# Designing an antibody against a DUF4258 domain-containing protein

The target was a DUF4258 domain-containing protein from the Microgenomates group, possibly a single domain of the full protein.

Target sequence: MPRYVYTLHAQLKLKKESAAKLGINKIKIEKIIQYPEALDESEKPVIIAIGKLTETLSLNVPYRKVKDKVRIITFYPARRGRYESKILSGR

The binder was an antibody Fv, with each chain numbered sequentially rather than by an antibody scheme.

Starting design: VH: EVQLQQSGAELVRAGSSVKMSCKASGYTFTDKDMNWVKQRPGQGLEWIGYIDPDDGDTKYNEKFKGKTTLTVDKSSSTAYMQLRSLTSEDSAVYFCARMFGRAPLPIFTYWGQGTTLTVSS VL: DIQMTQTTSSLSASLGDRVTISCRASQDIDGSLNWYQQKPDGTVKLLIYYADILRSGVPSRFSGSGSGTDYSLTISNLEQEDIATYFCQQSFSGVATFGGGTKLEIK

Modelled complex:
Amino acid sequence: MPRYVYTLHAQLKLKKESAAKLGINKIKIEKIIQYPEALDESEKPVIIAIGKLTETLSLNVPYRKVKDKVRIITFYPARRGRYESKILSGR
Amino acid sequence: EVQLQQSGAELVRAGSSVKMSCKASGYTFTDKDMNWVKQRPGQGLEWIGYIDPDDGDTKYNEKFKGKTTLTVDKSSSTAYMQLRSLTSEDSAVYFCARMFGRAPLPIFTYWGQGTTLTVSS
Amino acid sequence: DIQMTQTTSSLSASLGDRVTISCRASQDIDGSLNWYQQKPDGTVKLLIYYADILRSGVPSRFSGSGSGTDYSLTISNLEQEDIATYFCQQSFSGVATFGGGTKLEIK
């Protein structure tokens, strides 16, 4: 299991009621990084992991690896399907 | 490396139309929305709109509806912006700018060098 | 639309100074605030996104802060190459809007 480290921005965002309403917590974020439905590697060294949040929303998790750590930069929901199939087909 | 290369300066007459280009390289063109931004001399930046290069879907700032048309050519990885019914208010530098990541978050990570448009009477 | 206000349109400072540029949103934007630098030759680059996250390759003398409606960009130990106009921009809504810019000059 890699060590996960959150930016201050990401930590503060996790404390908001809007995150709780969508079921967004550290467990969900880390599972999406471990088992993403899609990855966006076009912004290296930042990688965006994409996974299911709800039936209509995906959760996007920009992160980067720094030595033996995974640094979570932020997270944000987006409408499902807009980019997921394009990422998989375009690699 | 990601590069956005814009077409050269334009000098055009009022009442005419102009079409400028933005050629992308260093990434998969159809993966990211392309945005356009206007800057009049000595003034701030105004977002014009975006186009999804995969399916041609567009969104325009309300101020620019009817003035602008955004298109793409997938085969050449080139985005285009057409401005119609030109007036002196259209004289500006126009930038193309690519979004950060895959989400509908307008964070512009890469910018073209800008195209200067001068509209003469 | 969400209006972005940079009340200071220009600043003069000396090399080595610490400068702070302010930006205010017309509503809470939940930290979705980005900063851009436009050099005198017209080139534009992203410095900071999500209020306080420094883009890779940007010098560490740049930092961002703020939440809700109030945000700032700080440049410590000002250098000659920092002569530029700085724009804030919100990415909270699908309609991007920019502040009016703050022109920084070295005296």

The site combined charged patches with hydrophobic and aromatic surface. Target Asp40 and Glu43 faced heavy Lys32 and Arg98, while target Lys16 and Lys86 paired with light Asp30 and heavy Asp52. The heavy CDR-H3 loop lay against target Ile48, Tyr76 and Tyr83, and light CDR-L2 covered target His9, Ile73 and Thr74. Every structure and binding outcome here was computed, not measured.

## Heavy R98K + light Y50H

The variant combining heavy R98K + light Y50H ranked lower than the starting design. Heavy Arg98 had formed a salt bridge with target Glu43, and light Tyr50 had rested against target His9 and Thr74. Lysine keeps the charge with less reach, and histidine offers a smaller ring. The variant could not be placed reliably on the target, however, so its contacts were unknown and neither mutation could be singled out.

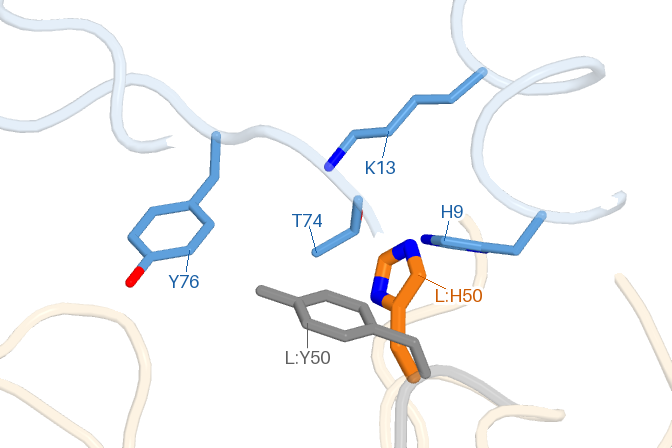
Light Y50H, overlaid on the earlier pose near target His9, Thr74 and Tyr76, with the old side chain gray, the new one orange and target residues blue. Dashes in these pictures mark polar contacts in a single prediction; the text counts only contacts that most of the models share.

## Light Y50T

On its own, light Y50T was predicted to be harmless but no improvement. The smaller threonine still reached target His9, though no longer Thr74, suggesting that an aromatic ring was dispensable here. The starting design stayed in place.

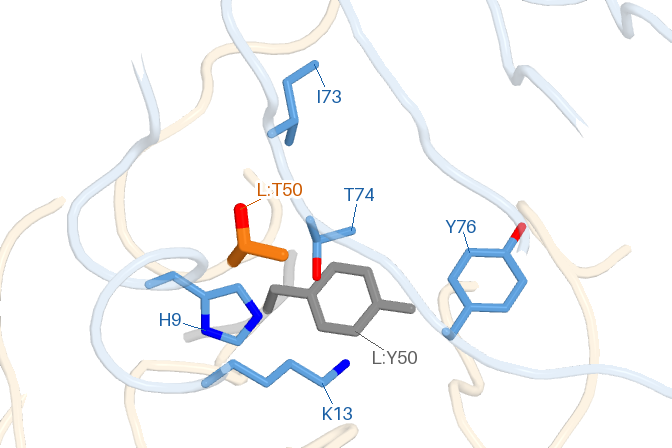
Light Y50T beside target His9, Ile73 and Thr74.

## Heavy D31W + D33V

Predicted affinity rose with heavy D31W + D33V, and this variant became the best design so far. In CDR-H1, Asp31 had only grazed target Lys86. Tryptophan lay against that lysine and made a backbone hydrogen bond to target Tyr83. Heavy Val33 brushed target Arg82, where the aspartate had made no lasting contact. A broad indole ring suits the hydrocarbon stem of a lysine, but this variant could not separate the two mutations.

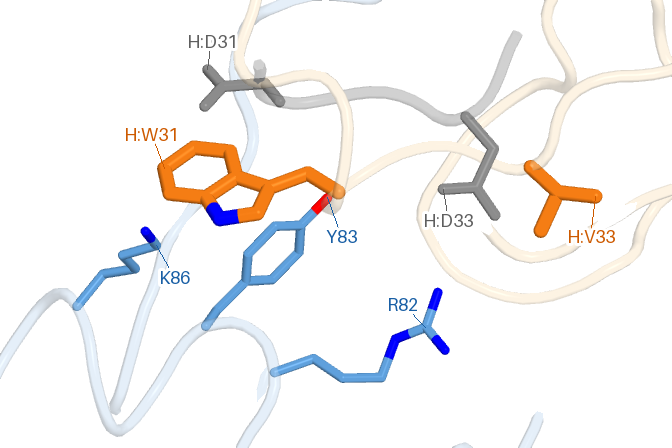
Heavy D31W + D33V with target Arg82, Tyr83 and Lys86.

## Heavy A103P

Heavy A103P left the ranking about level and was not kept. This CDR-H3 alanine had lightly touched target Tyr76 and Ala78. Proline nestled against both, reached target Asn60 and Tyr83, and made a backbone hydrogen bond to Tyr76. The pose shifted too, bringing light Ile53 to target Thr7 and light Ser56 to target Pro45. A richer set of contacts thus brought no predicted gain.

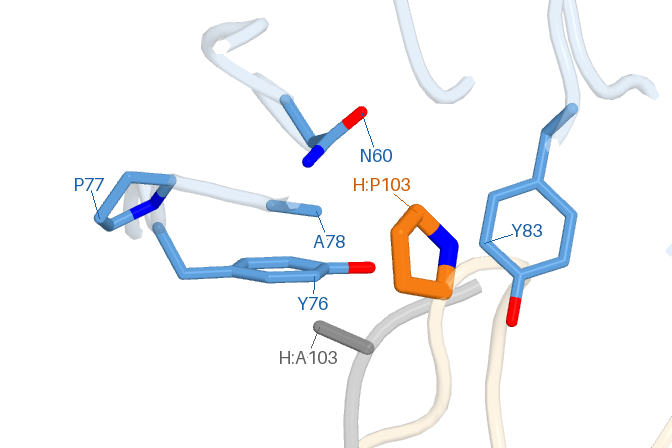
Heavy A103P among target Asn60, Tyr76, Ala78 and Tyr83.

## Heavy T28Y

The calculation was indifferent to heavy T28Y, so the best design so far was unchanged. Threonine at this CDR-H1 position had no persistent partner, whereas tyrosine reached target Gly90. A glycine near the end of a chain probably offers a ring little to hold.

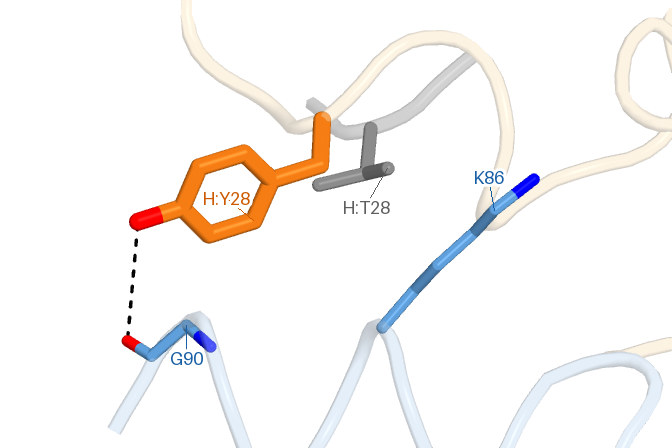
Heavy T28Y near target Lys86 and Gly90.

## Heavy P106F

Heavy P106F was favored by the calculation and carried forward. Neither residue at this CDR-H3 position made sustained contact with the target. Instead the pose moved, and light Tyr49, Ile53 and Ser56 met target Ile73, Thr7 and Pro45, respectively. Replacing proline may have reshaped the loop or its fit against the light chain. The last two contacts had also appeared with heavy A103P without benefit, so they were at most a partial explanation.

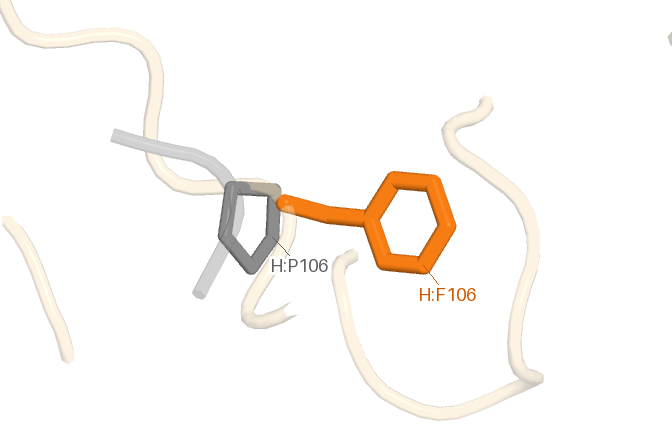
Heavy P106F, with no target residue close enough to draw.

## Heavy T28I + light Y50F

Predicted affinity fell with heavy T28I + light Y50F, and both were dropped. Heavy Ile28, like threonine, stayed clear of the target. Light Phe50, lacking the tyrosine hydroxyl, left target His9 and sat against Pro62, Ile73 and Thr74. In the shifted pose, heavy Lys32 lost its salt bridge to target Asp40 and heavy Phe100 lost target Pro62, while heavy Arg102 moved from target Arg82 to Asp40. The greasier ring may have drawn the binder into a poorer position, but neither mutation was tested alone.

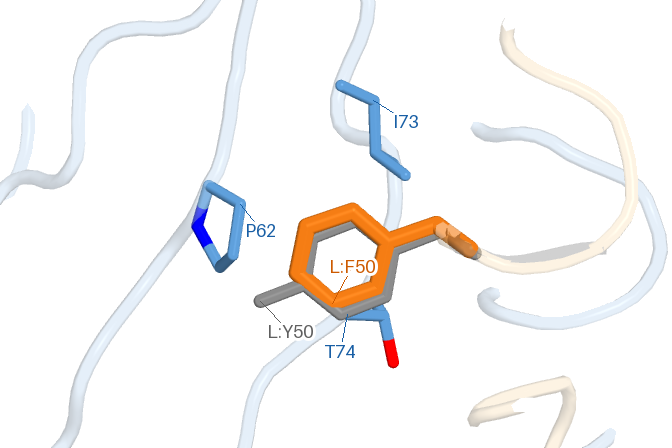
Light Y50F with target Pro62, Ile73 and Thr74, the old binder overlaid on the new pose.

## Heavy T28Y + R102S

The pair heavy T28Y + R102S ranked higher and became the best design so far. Arg102, in CDR-H3, had pressed against target Arg82 and Tyr83, putting like charges close together. Serine only skimmed target Tyr76, Pro77, Ala78 and Arg82, and plausibly relieved that repulsion. As the pose shifted, heavy Tyr28 settled against target Lys86, Ile87 and Leu88, and the backbone of heavy residues 24 to 26 hydrogen-bonded to target Ser89. Since T28Y alone had been neutral, serine seemed the likelier contributor.

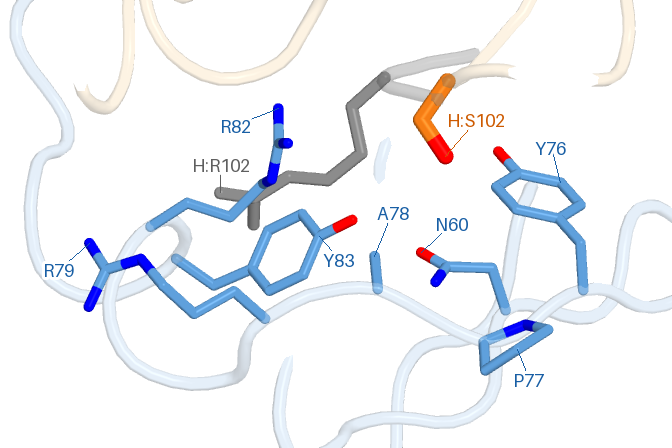
Heavy R102S near target Tyr76, Ala78, Arg82 and Tyr83.

## Heavy T30W + L105M

Heavy T30W + L105M made no appreciable difference to predicted affinity and was set aside. In CDR-H1, Trp30 kept the threonine's backbone hydrogen bond to target Arg82, lay against that arginine and bonded to its backbone. In CDR-H3, Met105 covered target Tyr76 as leucine had. Heavy Ser102 gained hydrogen bonds, but those to target Ser89 disappeared, so gains and losses may have cancelled.

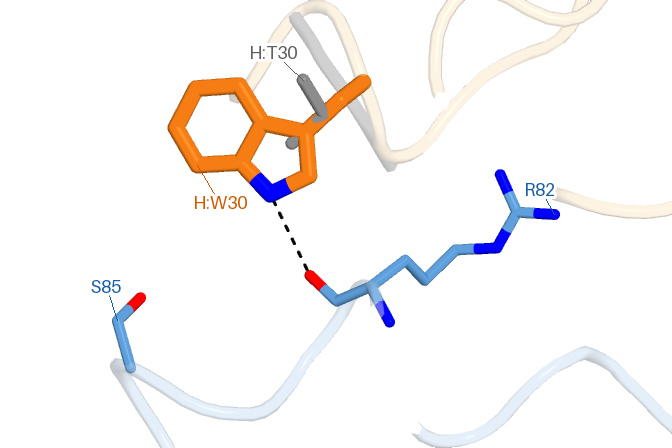
Heavy T30W beside target Arg82 and Ser85.

## Heavy W31D

The reversion heavy W31D was strongly disfavored by the calculation, so tryptophan stayed. Its ring had by now spanned target Asp40, Ile50, Tyr83 and Lys86, with hydrogen bonds to the backbone of Arg82 and Ser85. Aspartate made a salt bridge with target Lys86 and a backbone hydrogen bond to Arg82, and the pose shifted. An ion pair apparently could not replace so much buried surface. With heavy Val33 still present, this variant isolated the importance of Trp31.

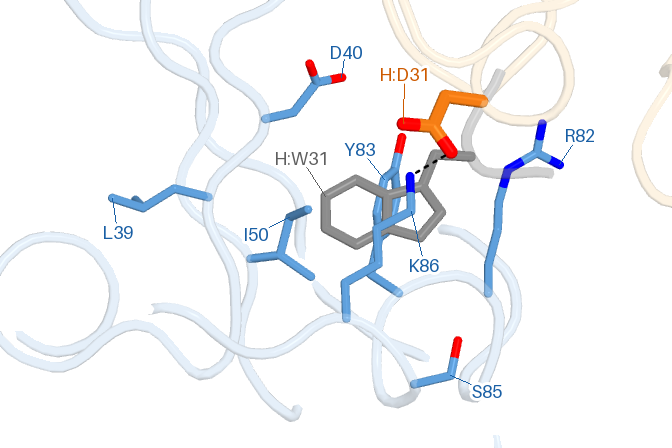
Heavy W31D among target Asp40, Ile50, Arg82, Tyr83 and Lys86.

## Heavy A103P on the updated design

Tried again, heavy A103P was predicted to be harmful and was discarded. Alanine now had no regular target contact, and proline merely grazed target Tyr76 and Ala78. The pose shifted, bringing heavy Pro104 against target Tyr76 and breaking the bonds to target Ser89. The loop now carried Ser102 and Phe106, and may have tolerated extra rigidity less well than before.

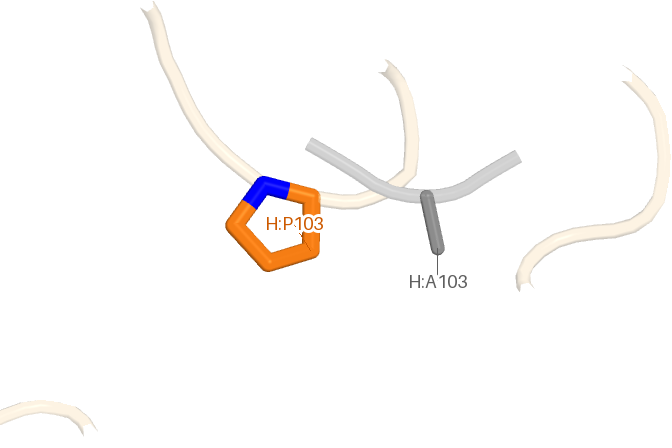
Heavy A103P, shown without target residues because none lay close enough.

## Heavy Y28T

Reverting with heavy Y28T was predicted to be harmless, though without a gain the tyrosine was retained. Threonine gave up the contacts with target Ile87 and Leu88 and scarcely reached Lys86. The backbone bonds to target Ser89 vanished as well, while heavy Ser102 engaged target Arg82 and Tyr83. The target's tail therefore seemed optional, which pointed to R102S as the source of the earlier improvement.

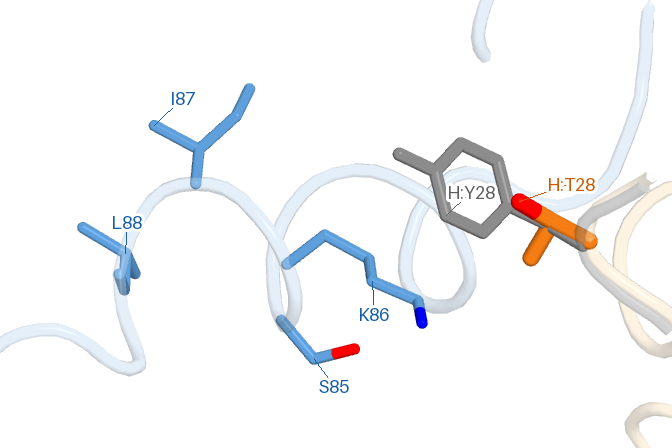
Heavy Y28T alongside target Lys86, Ile87 and Leu88.

## Heavy G101N + light I53T

With heavy G101N + light I53T, predicted affinity fell sharply, and neither was kept. Asn101, in CDR-H3, leaned on target Tyr76, which glycine had hardly reached. In CDR-L2, threonine lost the isoleucine's contact with target Thr7. Heavy Arg98 also lost a hydrogen bond to target Ser42. The loop may have needed glycine's flexibility, or the light chain its hydrophobic contact, but the pair could not distinguish these explanations.

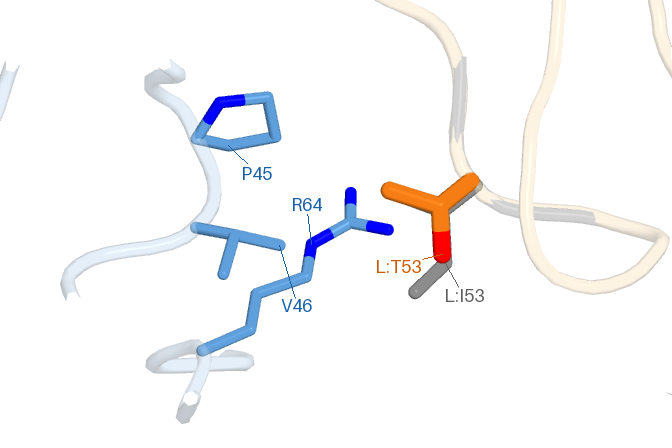
Light I53T with target Pro45, Val46 and Arg64, the old binder overlaid on the new pose.

## Heavy F100K

Heavy F100K ranked far lower, and phenylalanine was retained. Its ring had projected from CDR-H3 against target Glu43, Val46, Ile48 and Pro62. Although lysine could in principle pair with the glutamate, no trustworthy binding arrangement emerged. Placing a charge on this mostly hydrophobic patch probably removed a central anchor.

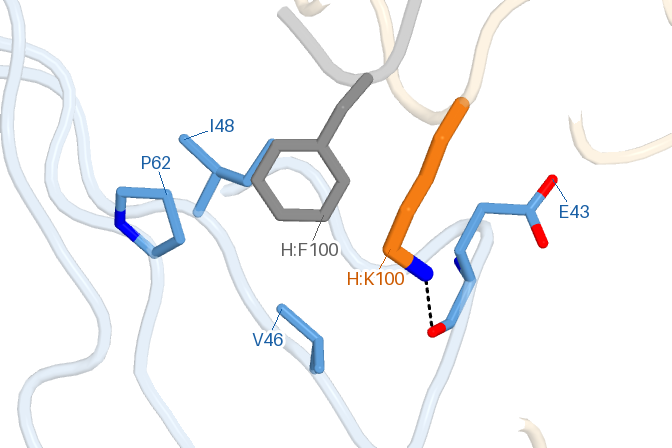
Heavy F100K with target Glu43, Val46, Ile48 and Pro62.

## Heavy G26A + D52E

The calculation neither favored nor disfavored heavy G26A + D52E, and the pair was not adopted. Ala26, in CDR-H1, preserved the glycine's backbone hydrogen bonding to target Ser89. Glu52, in CDR-H2, kept the aspartate's salt bridge to target Arg82. Some neighboring contacts changed, but both replacements seemed to do their predecessors' jobs.

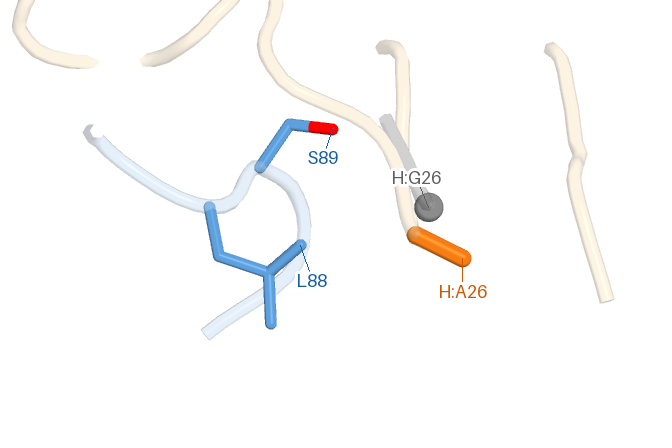
Heavy G26A next to target Leu88 and Ser89.

## Light S56D

Light S56D was predicted to be helpful and gave a new best design so far. Serine at this CDR-L2 position had rested on target Pro45. Aspartate kept that contact and added a salt bridge to target Arg64. The gain probably came from complementing a nearby charge without disturbing the existing fit.

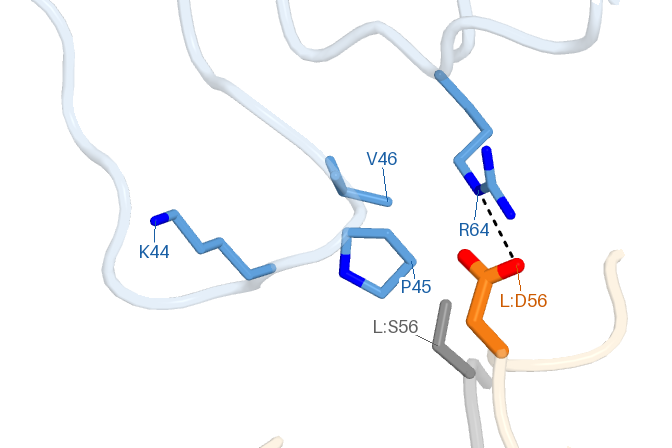
Light S56D near target Pro45 and Arg64.

## Light R55H

Light R55H ranked lower and was rejected. This CDR-L2 arginine had only brushed target Glu43, and histidine made no stable contact. Farther away, heavy Trp31 lost touch with target Ile50. The direct contacts explained little, though the arginine's charge may have complemented the acidic patch from a distance.

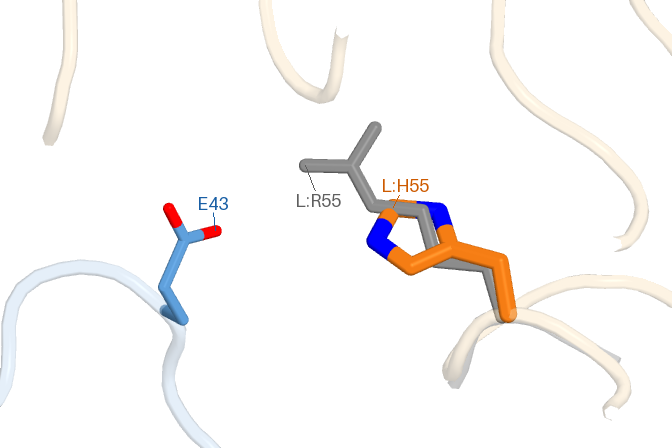
Light R55H with target Glu43.

## The final design

The best design overall carried heavy T28Y + D31W + D33V + R102S + P106F and light S56D. It ranked far higher than the starting design, and its interface was predicted with confidence.

Final design: VH: EVQLQQSGAELVRAGSSVKMSCKASGYYFTWKVMNWVKQRPGQGLEWIGYIDPDDGDTKYNEKFKGKTTLTVDKSSSTAYMQLRSLTSEDSAVYFCARMFGSAPLFIFTYWGQGTTLTVSS VL: DIQMTQTTSSLSASLGDRVTISCRASQDIDGSLNWYQQKPDGTVKLLIYYADILRDGVPSRFSGSGSGTDYSLTISNLEQEDIATYFCQQSFSGVATFGGGTKLEIK

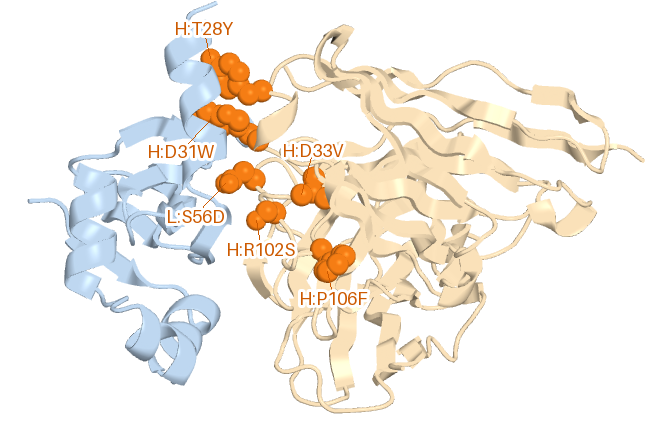
The final complex, with the target pale blue, the binder pale orange and side chains that differ from the start as orange spheres.

## What this target wants from a binder

The predictions favored large aromatic side chains at two anchors: heavy Trp31 against target Asp40, Ile50, Tyr83 and Lys86, and heavy Phe100 on the patch around target Val46 and Pro62. Charged replacements at either position carried large predicted penalties.

Around those anchors, the favored design matched the target's charges. Heavy Lys32 and Arg98 faced the acidic patch of target Asp40 and Glu43, and light Arg55 was preferred to histidine nearby. Heavy Asp52 and Asp54 met the basic patch of target Arg79 and Arg82, while light Asp56 and Asp30 paired with target Arg64 and Lys16. Of these acidic residues, only light Asp56 was shown on its own to raise predicted affinity.

In CDR-H3, the predictions favored a small, uncharged residue at heavy 102 over an arginine beside target Arg82. They also favored phenylalanine over proline at heavy 106 and, in the later loop, alanine over proline at heavy 103. Heavy Gly101 and light Ile53 were safest left alone, although they were only changed together. Heavy 28 and light 50 accepted either tyrosine or threonine, and extra contacts with the target's tail brought no clear predicted benefit.